# Reshaping a nanobody's interface with a DsrE family protein

A glutamate sits on a helix of the target, a DsrE family protein from Pseudomonadota, bringing a negative charge to the edge of a hydrophobic patch. Facing it is a nanobody (VHH) of 113 residues. The structures and outcomes described here are all computed predictions, with no measured affinities behind them.

Target sequence: MGTAKTLVVLGRHDHTEAMRVAAGLTIFGHAVRLILMGGPVADTPENAVQAESLELADVEPETTVPDQGLPYLDTAALAAALATAEAVISL

Starting nanobody: QVQLVESGGGLVQPGRSLRLSCAASGYNLLFGRTAWYRQAPGKQRELVASIRGERNINYADSVKGRFTISRDNGKNTVYLQMNSLKPEDTAVYYCNVRNGEYWGQGTQVTVSS

Co-folded model of the target and the binder:
């Protein structure tokens, strides 16, 4: 019986890695929020694999980029998300 | 706001091919399931093909081996390549995302000699 941690993964520079890490941490039992930043996630084979991994891990990514059809965070919402995190992993 | 625009329909002879496109705005097609449905006059709308992620692809039995669904990297667009078209493929074809939440306006495909 492990202790789950509340973690925030920020996808700032490497969306592929951020999605992979978020899915992996969730599979290992952590409570994870994935927040994608900087721009739309590019539709590449690598990102398609990771997007599927997120769905399998039941992780719904959030974004600071408008018009993506994902839950959107403005500046205040992003700050609130970070304030509640036990750790932040910026990728 | 989500908008889906289908294109590529037309009138063709049996045995010919068409490629349908579904261009999305306000929604990143990478996340979630995108599907093509069709509706012939007097019939219920039916699933033709769907795609999620890289390899989660499904086809209706009536189109397997003839139709191919794909997603274009970088264009936020899903395609339906329709080969060996038959008169029974005649229908309005609709693009759909999120299991029926958002629909396009449709594109007519007519297969006739």
């Amino acid at each position: 019986m492990g202790t789950a941690k509340t973690l925030v993964v920020l996808g700032r520079h490497d969306h592929t890695e951020a999605m992979r890490v978020a899915a992996g941490l969730t599979i290992f039992g952590h409570a994870v929020r994935l927040i994608l930043m900087g721009g739309p996630v590019a539709d590449t084979p690598e990102n398609a694999v990771q997007a599927e991994s997120l769905e399998l891990a039941d992780v719904e990514p959030e974004t600071t980029v408008p018009d993506q059809g994902l839950p959107y965070l403005d500046t205040a919402a992003l700050a609130a998300a970070l304030a509640t995190a036990e750790a932040v992993i910026s990728l | 706001q989500v908008q889906l625009v289908e294109s590529g329909g037309g009138l063709v002879q049996p045995g010919r091919s068409l490629r349908l496109s579904c261009a999305a705005s306000g929604y990143n097609l990478l996340f979630g399931r995108t599907a093509w449905y069709r509706q012939a006059p007097g019939k219920q709308r039916e699933l033709v093909a769907s795609i999620r992620g890289e390899r989660n692809i499904n086809y209706a039995d009536s189109v397997k081996g003839r139709f191919t669904i794909s997603r274009d990297n970088g264009k936020n667009t899903v395609y339906l390549q329709m080969n060996s078209l038959k008169p029974e493929d005649t229908a309005v074809y609709y693009c759909n995302v999120r299991n029926g939440e958002y629909w396009g306006q449709g594109t007519q495909v007519t297969v006739s000699s």

Numbering runs sequentially along each chain, with no antibody scheme applied. The glutamate is target E55, and it forms a salt bridge with the nanobody's R52 in CDR2. In CDR1, L30 and F31 lie against the patch, which includes target A48, A51, P61 and L70, while N28 hydrogen-bonds to the target loop around Q68. Each step makes replacements in the nanobody and compares the result with the current lead, initially this starting design.

## 1. F31→Y + G32→H + E54→A

The variant ranks higher and becomes the current lead. Y31 keeps the ring against target A51, P61 and L70, exchanging target M19 and V41 for L54. Where G32 only brushed target E55, H32 hydrogen-bonds to target E60. In CDR2, A54 rests on target A48, whereas E54 lay against target P45 and V49, and shedding a negative charge plausibly suits this acidic site. Nearby, the backbone of R33 gains a hydrogen bond to target E55, and R52 reaches target L56. The three replacements share the credit.

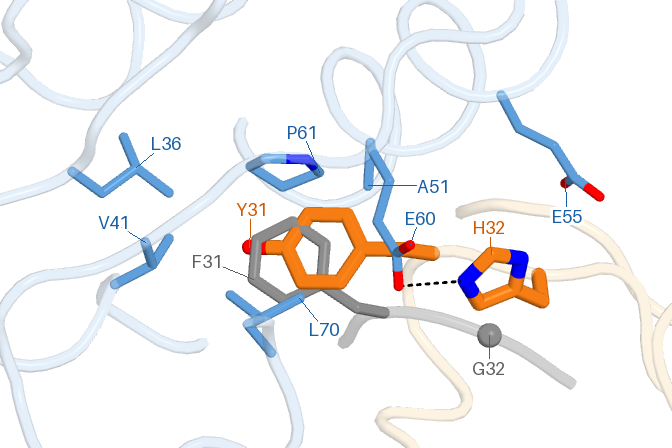
F31→Y and G32→H near target A51, E55, E60, P61 and L70, with old side chains in gray, new ones in orange and target residues in blue. Each close-up shows one of several predicted models, with close polar atoms joined by dashes; the text goes by what most predictions agree on, which may be fewer bonds.

## 2. Y31→S + R33→K

This pair ranks far lower, and no reliable binding mode emerges. Serine is too small to cover the hydrophobic surface that Y31 occupies, a likely cost. Lysine keeps the charge of R33, whose bond to target E55 comes from the backbone, so it looks the milder change, though the two are not separated here.

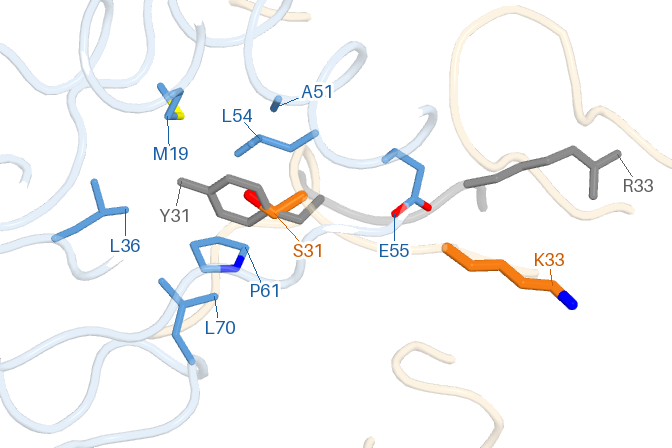
Y31→S and R33→K with target A51, L54, E55, P61 and L70.

## 3. Y27→L + L30→E + G53→Y

The predicted effect is strongly negative. The complex is too uncertain for new contacts to be read, but the old ones offer clues. L30 lies on target A48 and A51, which offer a glutamate no charge partner. G53 sits just off target A48 and E52, where a ring may not fit. Y27 only grazes target G69.

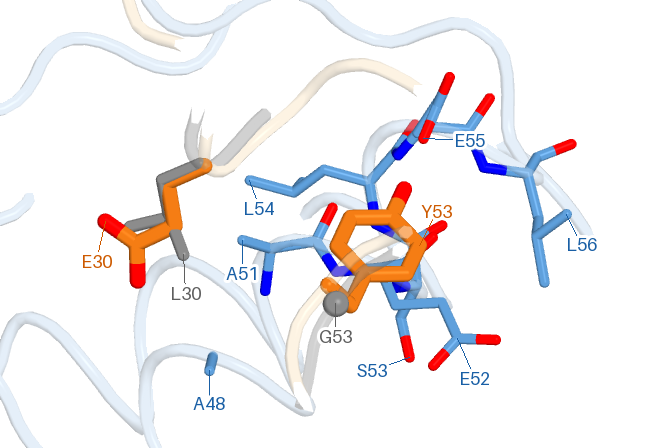
G53→Y and L30→E, overlaid on the lead's pose, near target A48, A51, E52 and E55.

## 4. Y31→R + R33→H + A54→N

The nanobody is predicted to bind much more weakly and has no dependable placement. Arginine would bring a charge into the nonpolar seat of Y31, which may be costly even with acidic residues nearby. The variant also shortens the side chain at 33 and puts a polar amide where A54 meets target A48.

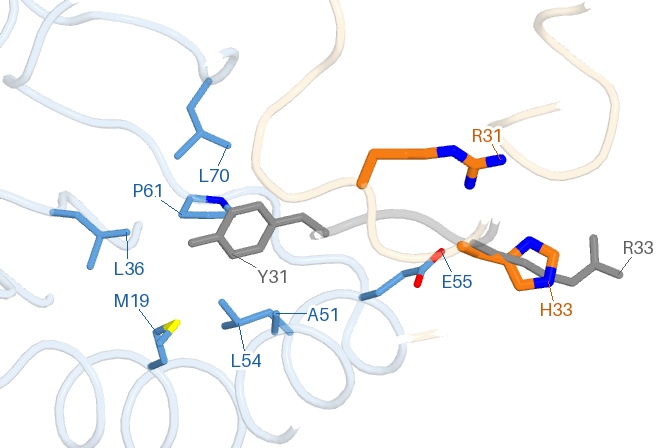
Y31→R and R33→H, superimposed on the lead's pose, with target A51, L54, E55 and P61.

## 5. H32→G + R52→T

Together these rank far below the current lead, with no trustworthy pose. Glycine has no side chain to bond with target E60. Threonine lacks both the charge that pairs R52 with target E55 and the length that lets it lie along target E52 and L56. Losing anchors in both loops probably explains the drop.

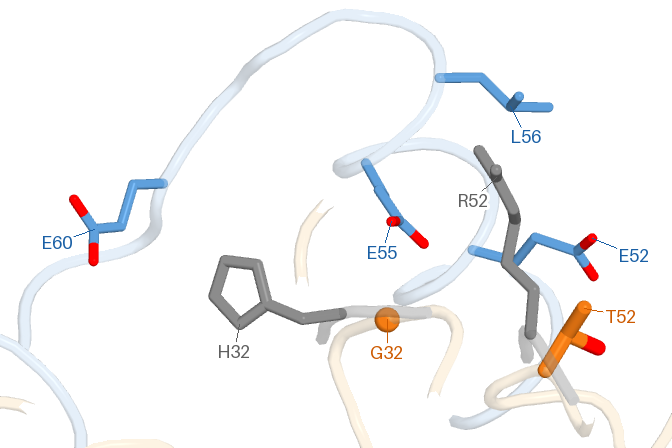
R52→T and H32→G beside target E52, E55, L56 and E60.

## 6. N28→D + G53→R

Predicted binding is much weaker, and the model cannot settle on a complex. The amide of N28 donates a hydrogen bond to the backbone of target Q68, something a charged aspartate cannot do despite its similar shape. Arginine at 53 might seem a match for target E52, but its bulk may crowd the helix.

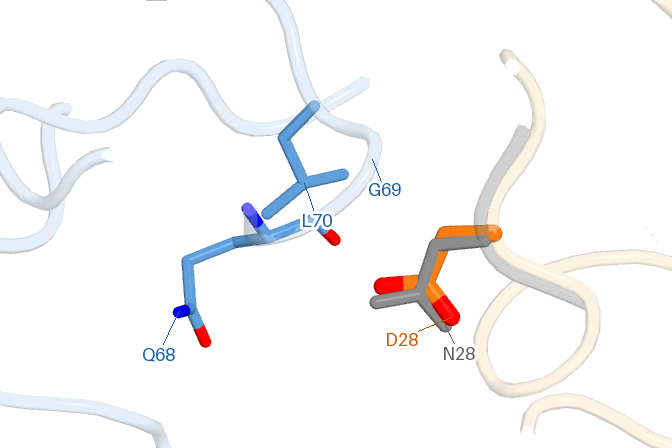
N28→D, placed on the lead's pose, next to target Q68, G69 and L70.

## 7. L30→Y + Y31→F + G53→L

This combination ranks much lower and yields no convincing pose. Phenylalanine already filled position 31 in the starting design, so suspicion falls more on the other replacements. Both add volume close to target A48, where L30 and G53 may leave little spare room.

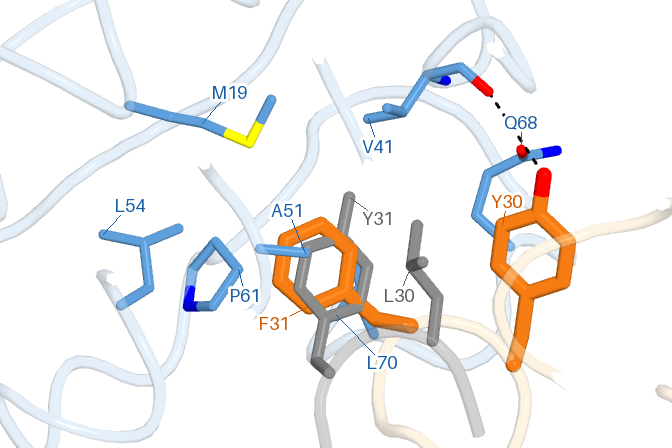
Y31→F and L30→Y among target M19, V41, A51, L54, P61 and L70.

## 8. G26→V + R52→S + N56→F

The predicted effect is large and negative, leaving the interface undefined. Serine cannot reproduce the salt bridge from R52 to target E55, and phenylalanine cannot make the hydrogen bond from N56 to target E52. CDR2 thus gives up polar partners for the acidic helix. Valine may also constrain CDR1 where G26 skims target G69.

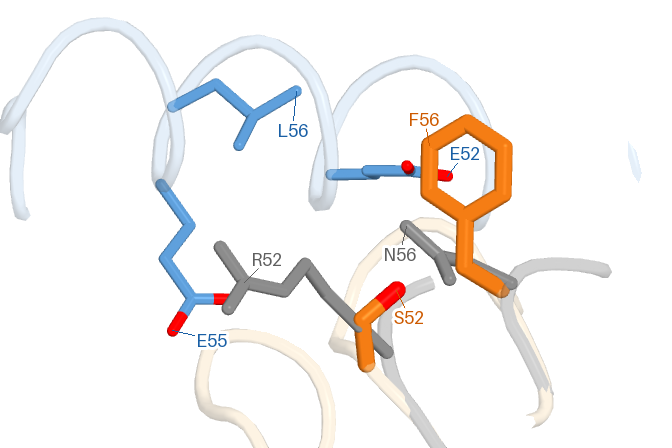
R52→S and N56→F, laid over the lead's pose, with target E52, E55 and L56.

## 9. Y27→L + Y31→S

Here the variant ranks far lower, without a credible docked structure. Y27 has only a glancing contact with target G69, whereas Y31 is seated among target A51, L54, P61 and L70. Serine at 31 also appeared in step 2, making the missing ring the likelier cause.

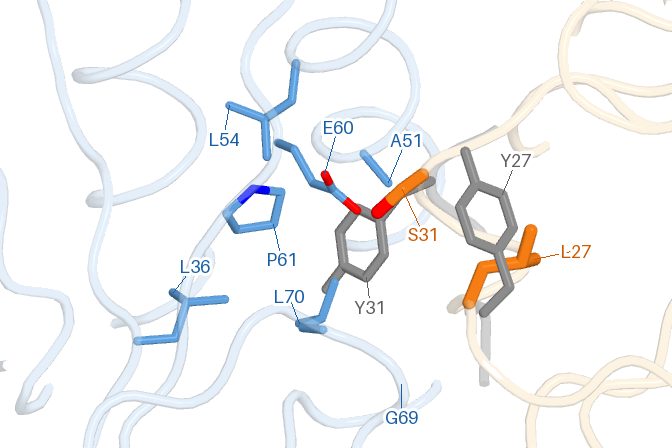
Y31→S and Y27→L, mapped onto the lead's pose, near target A51, L54, P61, G69 and L70.

## 10. G26→L + Y31→V + G53→R

The design is predicted to bind more weakly, and in a different pose. V31 lies against target G69, away from the patch that Y31 covered. L26 makes only faint contact with target D67, and R53 with target E55. Valine is hydrophobic, but may be too short to hold the original arrangement.

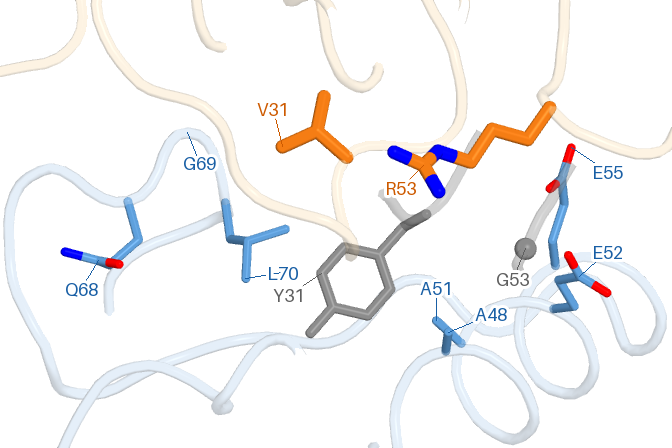
Y31→V and G53→R with target A48, A51, E52, E55, G69 and L70.

## 11. N28→F + H32→K + R52→H

These replacements rank far lower, and the binding mode is unresolved. Phenylalanine removes the amide that bonds to the backbone of target Q68. Lysine could in principle pair with target E60 in place of H32, but histidine at 52 is shorter than arginine and mostly uncharged, probably a poorer partner for target E55.

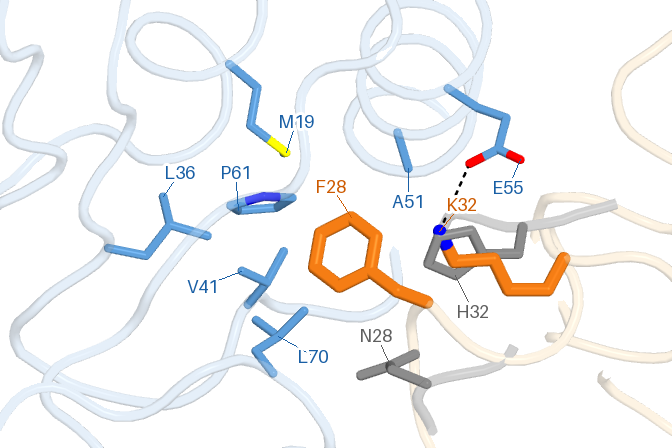
N28→F and H32→K near target V41, A51, E55, P61 and L70.

## 12. Y31→F + H32→G + A54→S

The predicted effect is negative. With the starting residues back at 31 and 32, the ring returns to target M19 and V41 and the bond to target E60 disappears. R33 loses its backbone bond to target E55, R52 comes away from target E52 and L56, and S54 makes only marginal contacts. This near reversal of step 1 suggests that Y31 and H32 help seat their neighbours too.

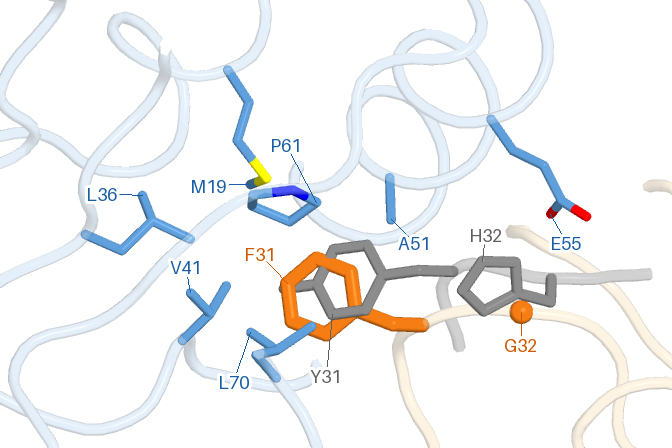
Y31→F and G32 in place of H32, with target M19, V41, A51, E55, P61 and L70.

## 13. Y31→V + R33→W + G53→V

Much weaker binding is predicted, with no well-defined complex. The ring at 31 is lost again, and a bulky tryptophan arrives where the backbone of R33 meets target E55. Every variant that enlarges G53 has ranked lower, consistent with limited room, although each carried other replacements.

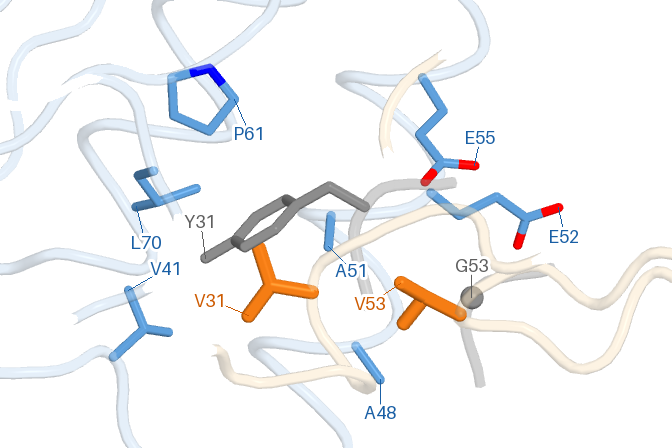
Y31→V and G53→V beside target A48, A51, E52, P61 and L70.

## 14. Y27→L + I57→T + R98→K

The trio ranks higher and is carried forward as the current lead. L27 grazes target G69 just as Y27 did, and position 57 has no lasting target contact before or after. In CDR3, K98 comes just within reach of target E60, a suitable neighbour for a positive charge, where R98 had no stable contact. Such small changes do not clearly explain the gain. They do show that leucine is tolerated at 27, pointing to its companions in steps 3 and 9.

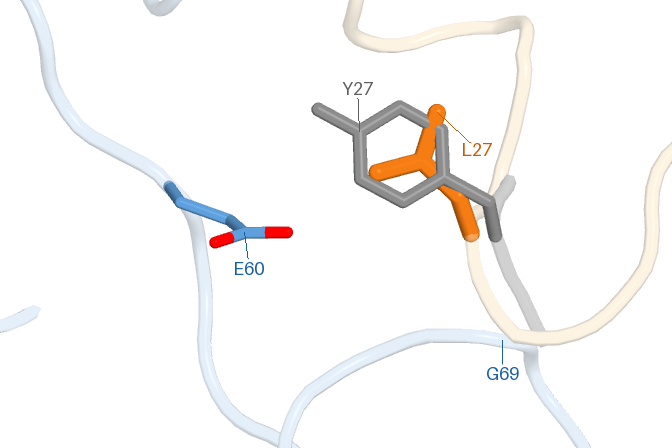
Y27→L near target E60 and G69.

## 15. R55→G + N99→D

This variant is predicted to bind more tightly and takes over as the current lead. Neither old side chain contacted the target consistently. D99 still does not, and G55 only brushes target E52. The clearer change is next door, where A54 now lies against target V49 and E52 and hydrogen-bonds to the latter through its backbone. Glycine's flexibility may let CDR2 settle onto the helix, though a contribution from D99 cannot be excluded.

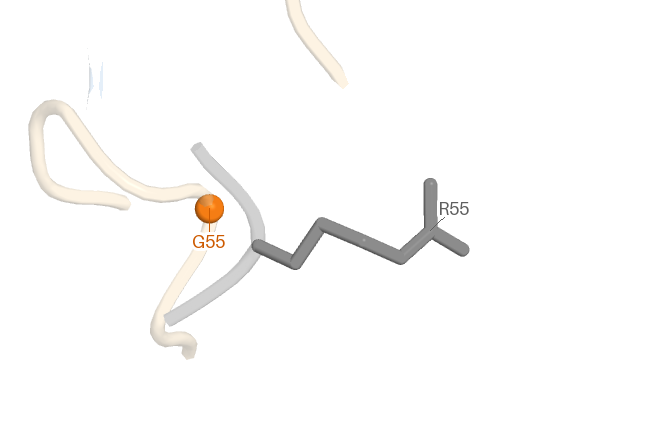
R55→G, with no target residue near enough to be drawn.

## 16. H32→Y + R52→H

The pair ranks lower than the current lead. Y32 keeps the hydrogen bond to target E60 and adds contact with target L70. H52, however, swaps the salt bridge with target E55 for a hydrogen bond and no longer reaches target L56. The nanobody's D99 ends up near target E55, where like charges repel, and N28, R33 and N73 lose hydrogen bonds to the target. The missing arginine is a plausible cause.

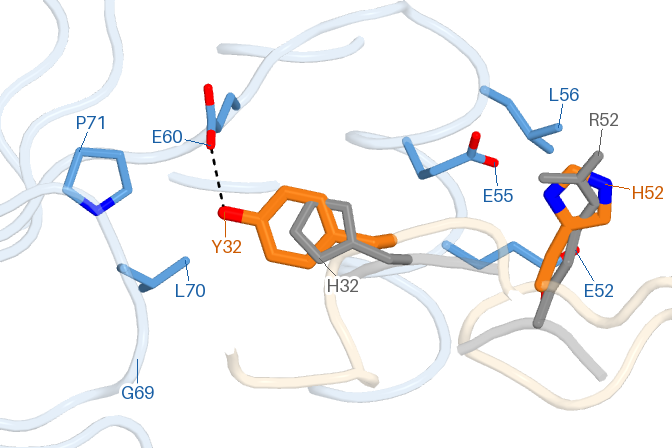
H32→Y and R52→H with target E52, E55, L56, E60 and L70.

## 17. L27→Y + N28→T + Y31→F

The predicted effect is strongly negative. Y27 remains peripheral, and F31 covers the same patch as Y31 while adding target M19. T28 keeps the backbone bond to target G69 and touches target L70, but loses the side-chain bond to the backbone of target Q68. In the framework, a hydrogen bond to target D43 passes from N73 to the backbone of G74. Since Y27 and F31 were both in the starting design, threonine is the main suspect, though the contacts only partly explain so large a drop.

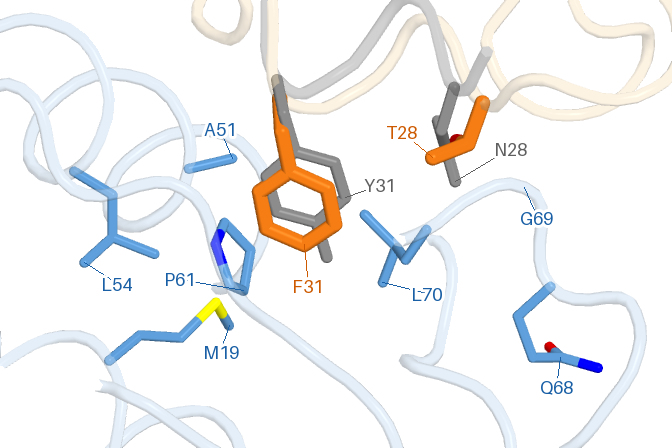
Y31→F and N28→T among target A51, L54, P61, Q68, G69 and L70.

## 18. L27→Y + R52→I + G55→Y

The nanobody ranks far lower, and its position on the target is uncertain. Isoleucine cannot form the salt bridge with target E55, and tyrosine at 55 may undo the close approach of CDR2 to target E52. Tyrosine at 27 appeared in earlier leads and seems less likely to be responsible.

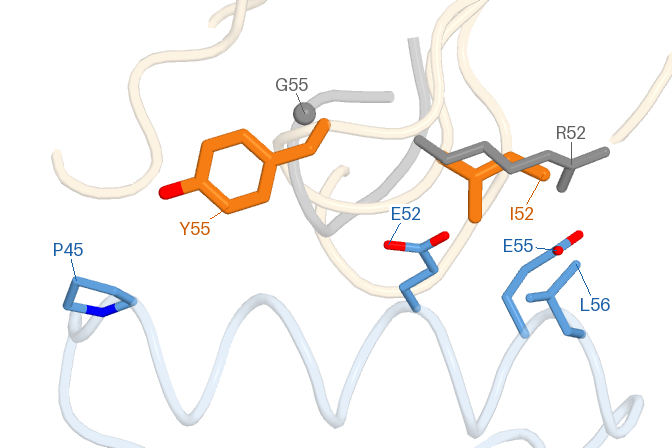
R52→I and G55→Y near target P45, E52, E55 and L56.

## What this target wants from a binder

The best design overall is the lead from step 15, which ranks far higher than the start and has a confidently modelled interface. It carries F31→Y + G32→H + E54→A from step 1, Y27→L + I57→T + R98→K from step 14, and R55→G + N99→D from step 15.

Final nanobody: QVQLVESGGGLVQPGRSLRLSCAASGLNLLYHRTAWYRQAPGKQRELVASIRGAGNTNYADSVKGRFTISRDNGKNTVYLQMNSLKPEDTAVYYCNVKDGEYWGQGTQVTVSS

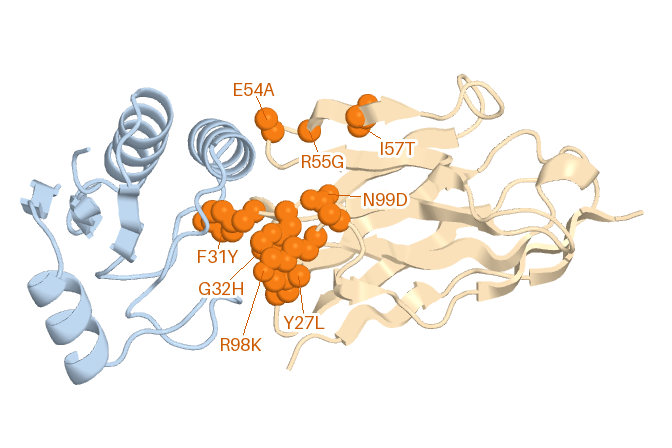
The whole final complex, with the target in pale blue, the nanobody in pale orange and side chains that differ from the start as orange spheres.

The predictions favor a hydrophobic centre with polar anchors around it. In CDR1, that means an aromatic ring at 31, preferably tyrosine, against target A51, L54, P61 and L70, with leucine at 30 on target A48 and A51. Asparagine at 28 supplies a hydrogen bond to the backbone of target Q68, and histidine at 32 supplies one to target E60. K98 also forms a salt bridge with that glutamate in the final model.

Along the acidic helix, the predictions favor arginine at 52 for target E55, which the backbone of R33 also engages. N56 provides a polar partner for target E52, and small residues at 53 to 55 appear to let CDR2 lie close. From the framework, N73 hydrogen-bonds to target D43.

They disfavor small or charged residues at 31, bulk at 53, and the loss of N28 or R52. Because replacements always came in groups, these preferences are inferences, strongest where several different variants agree.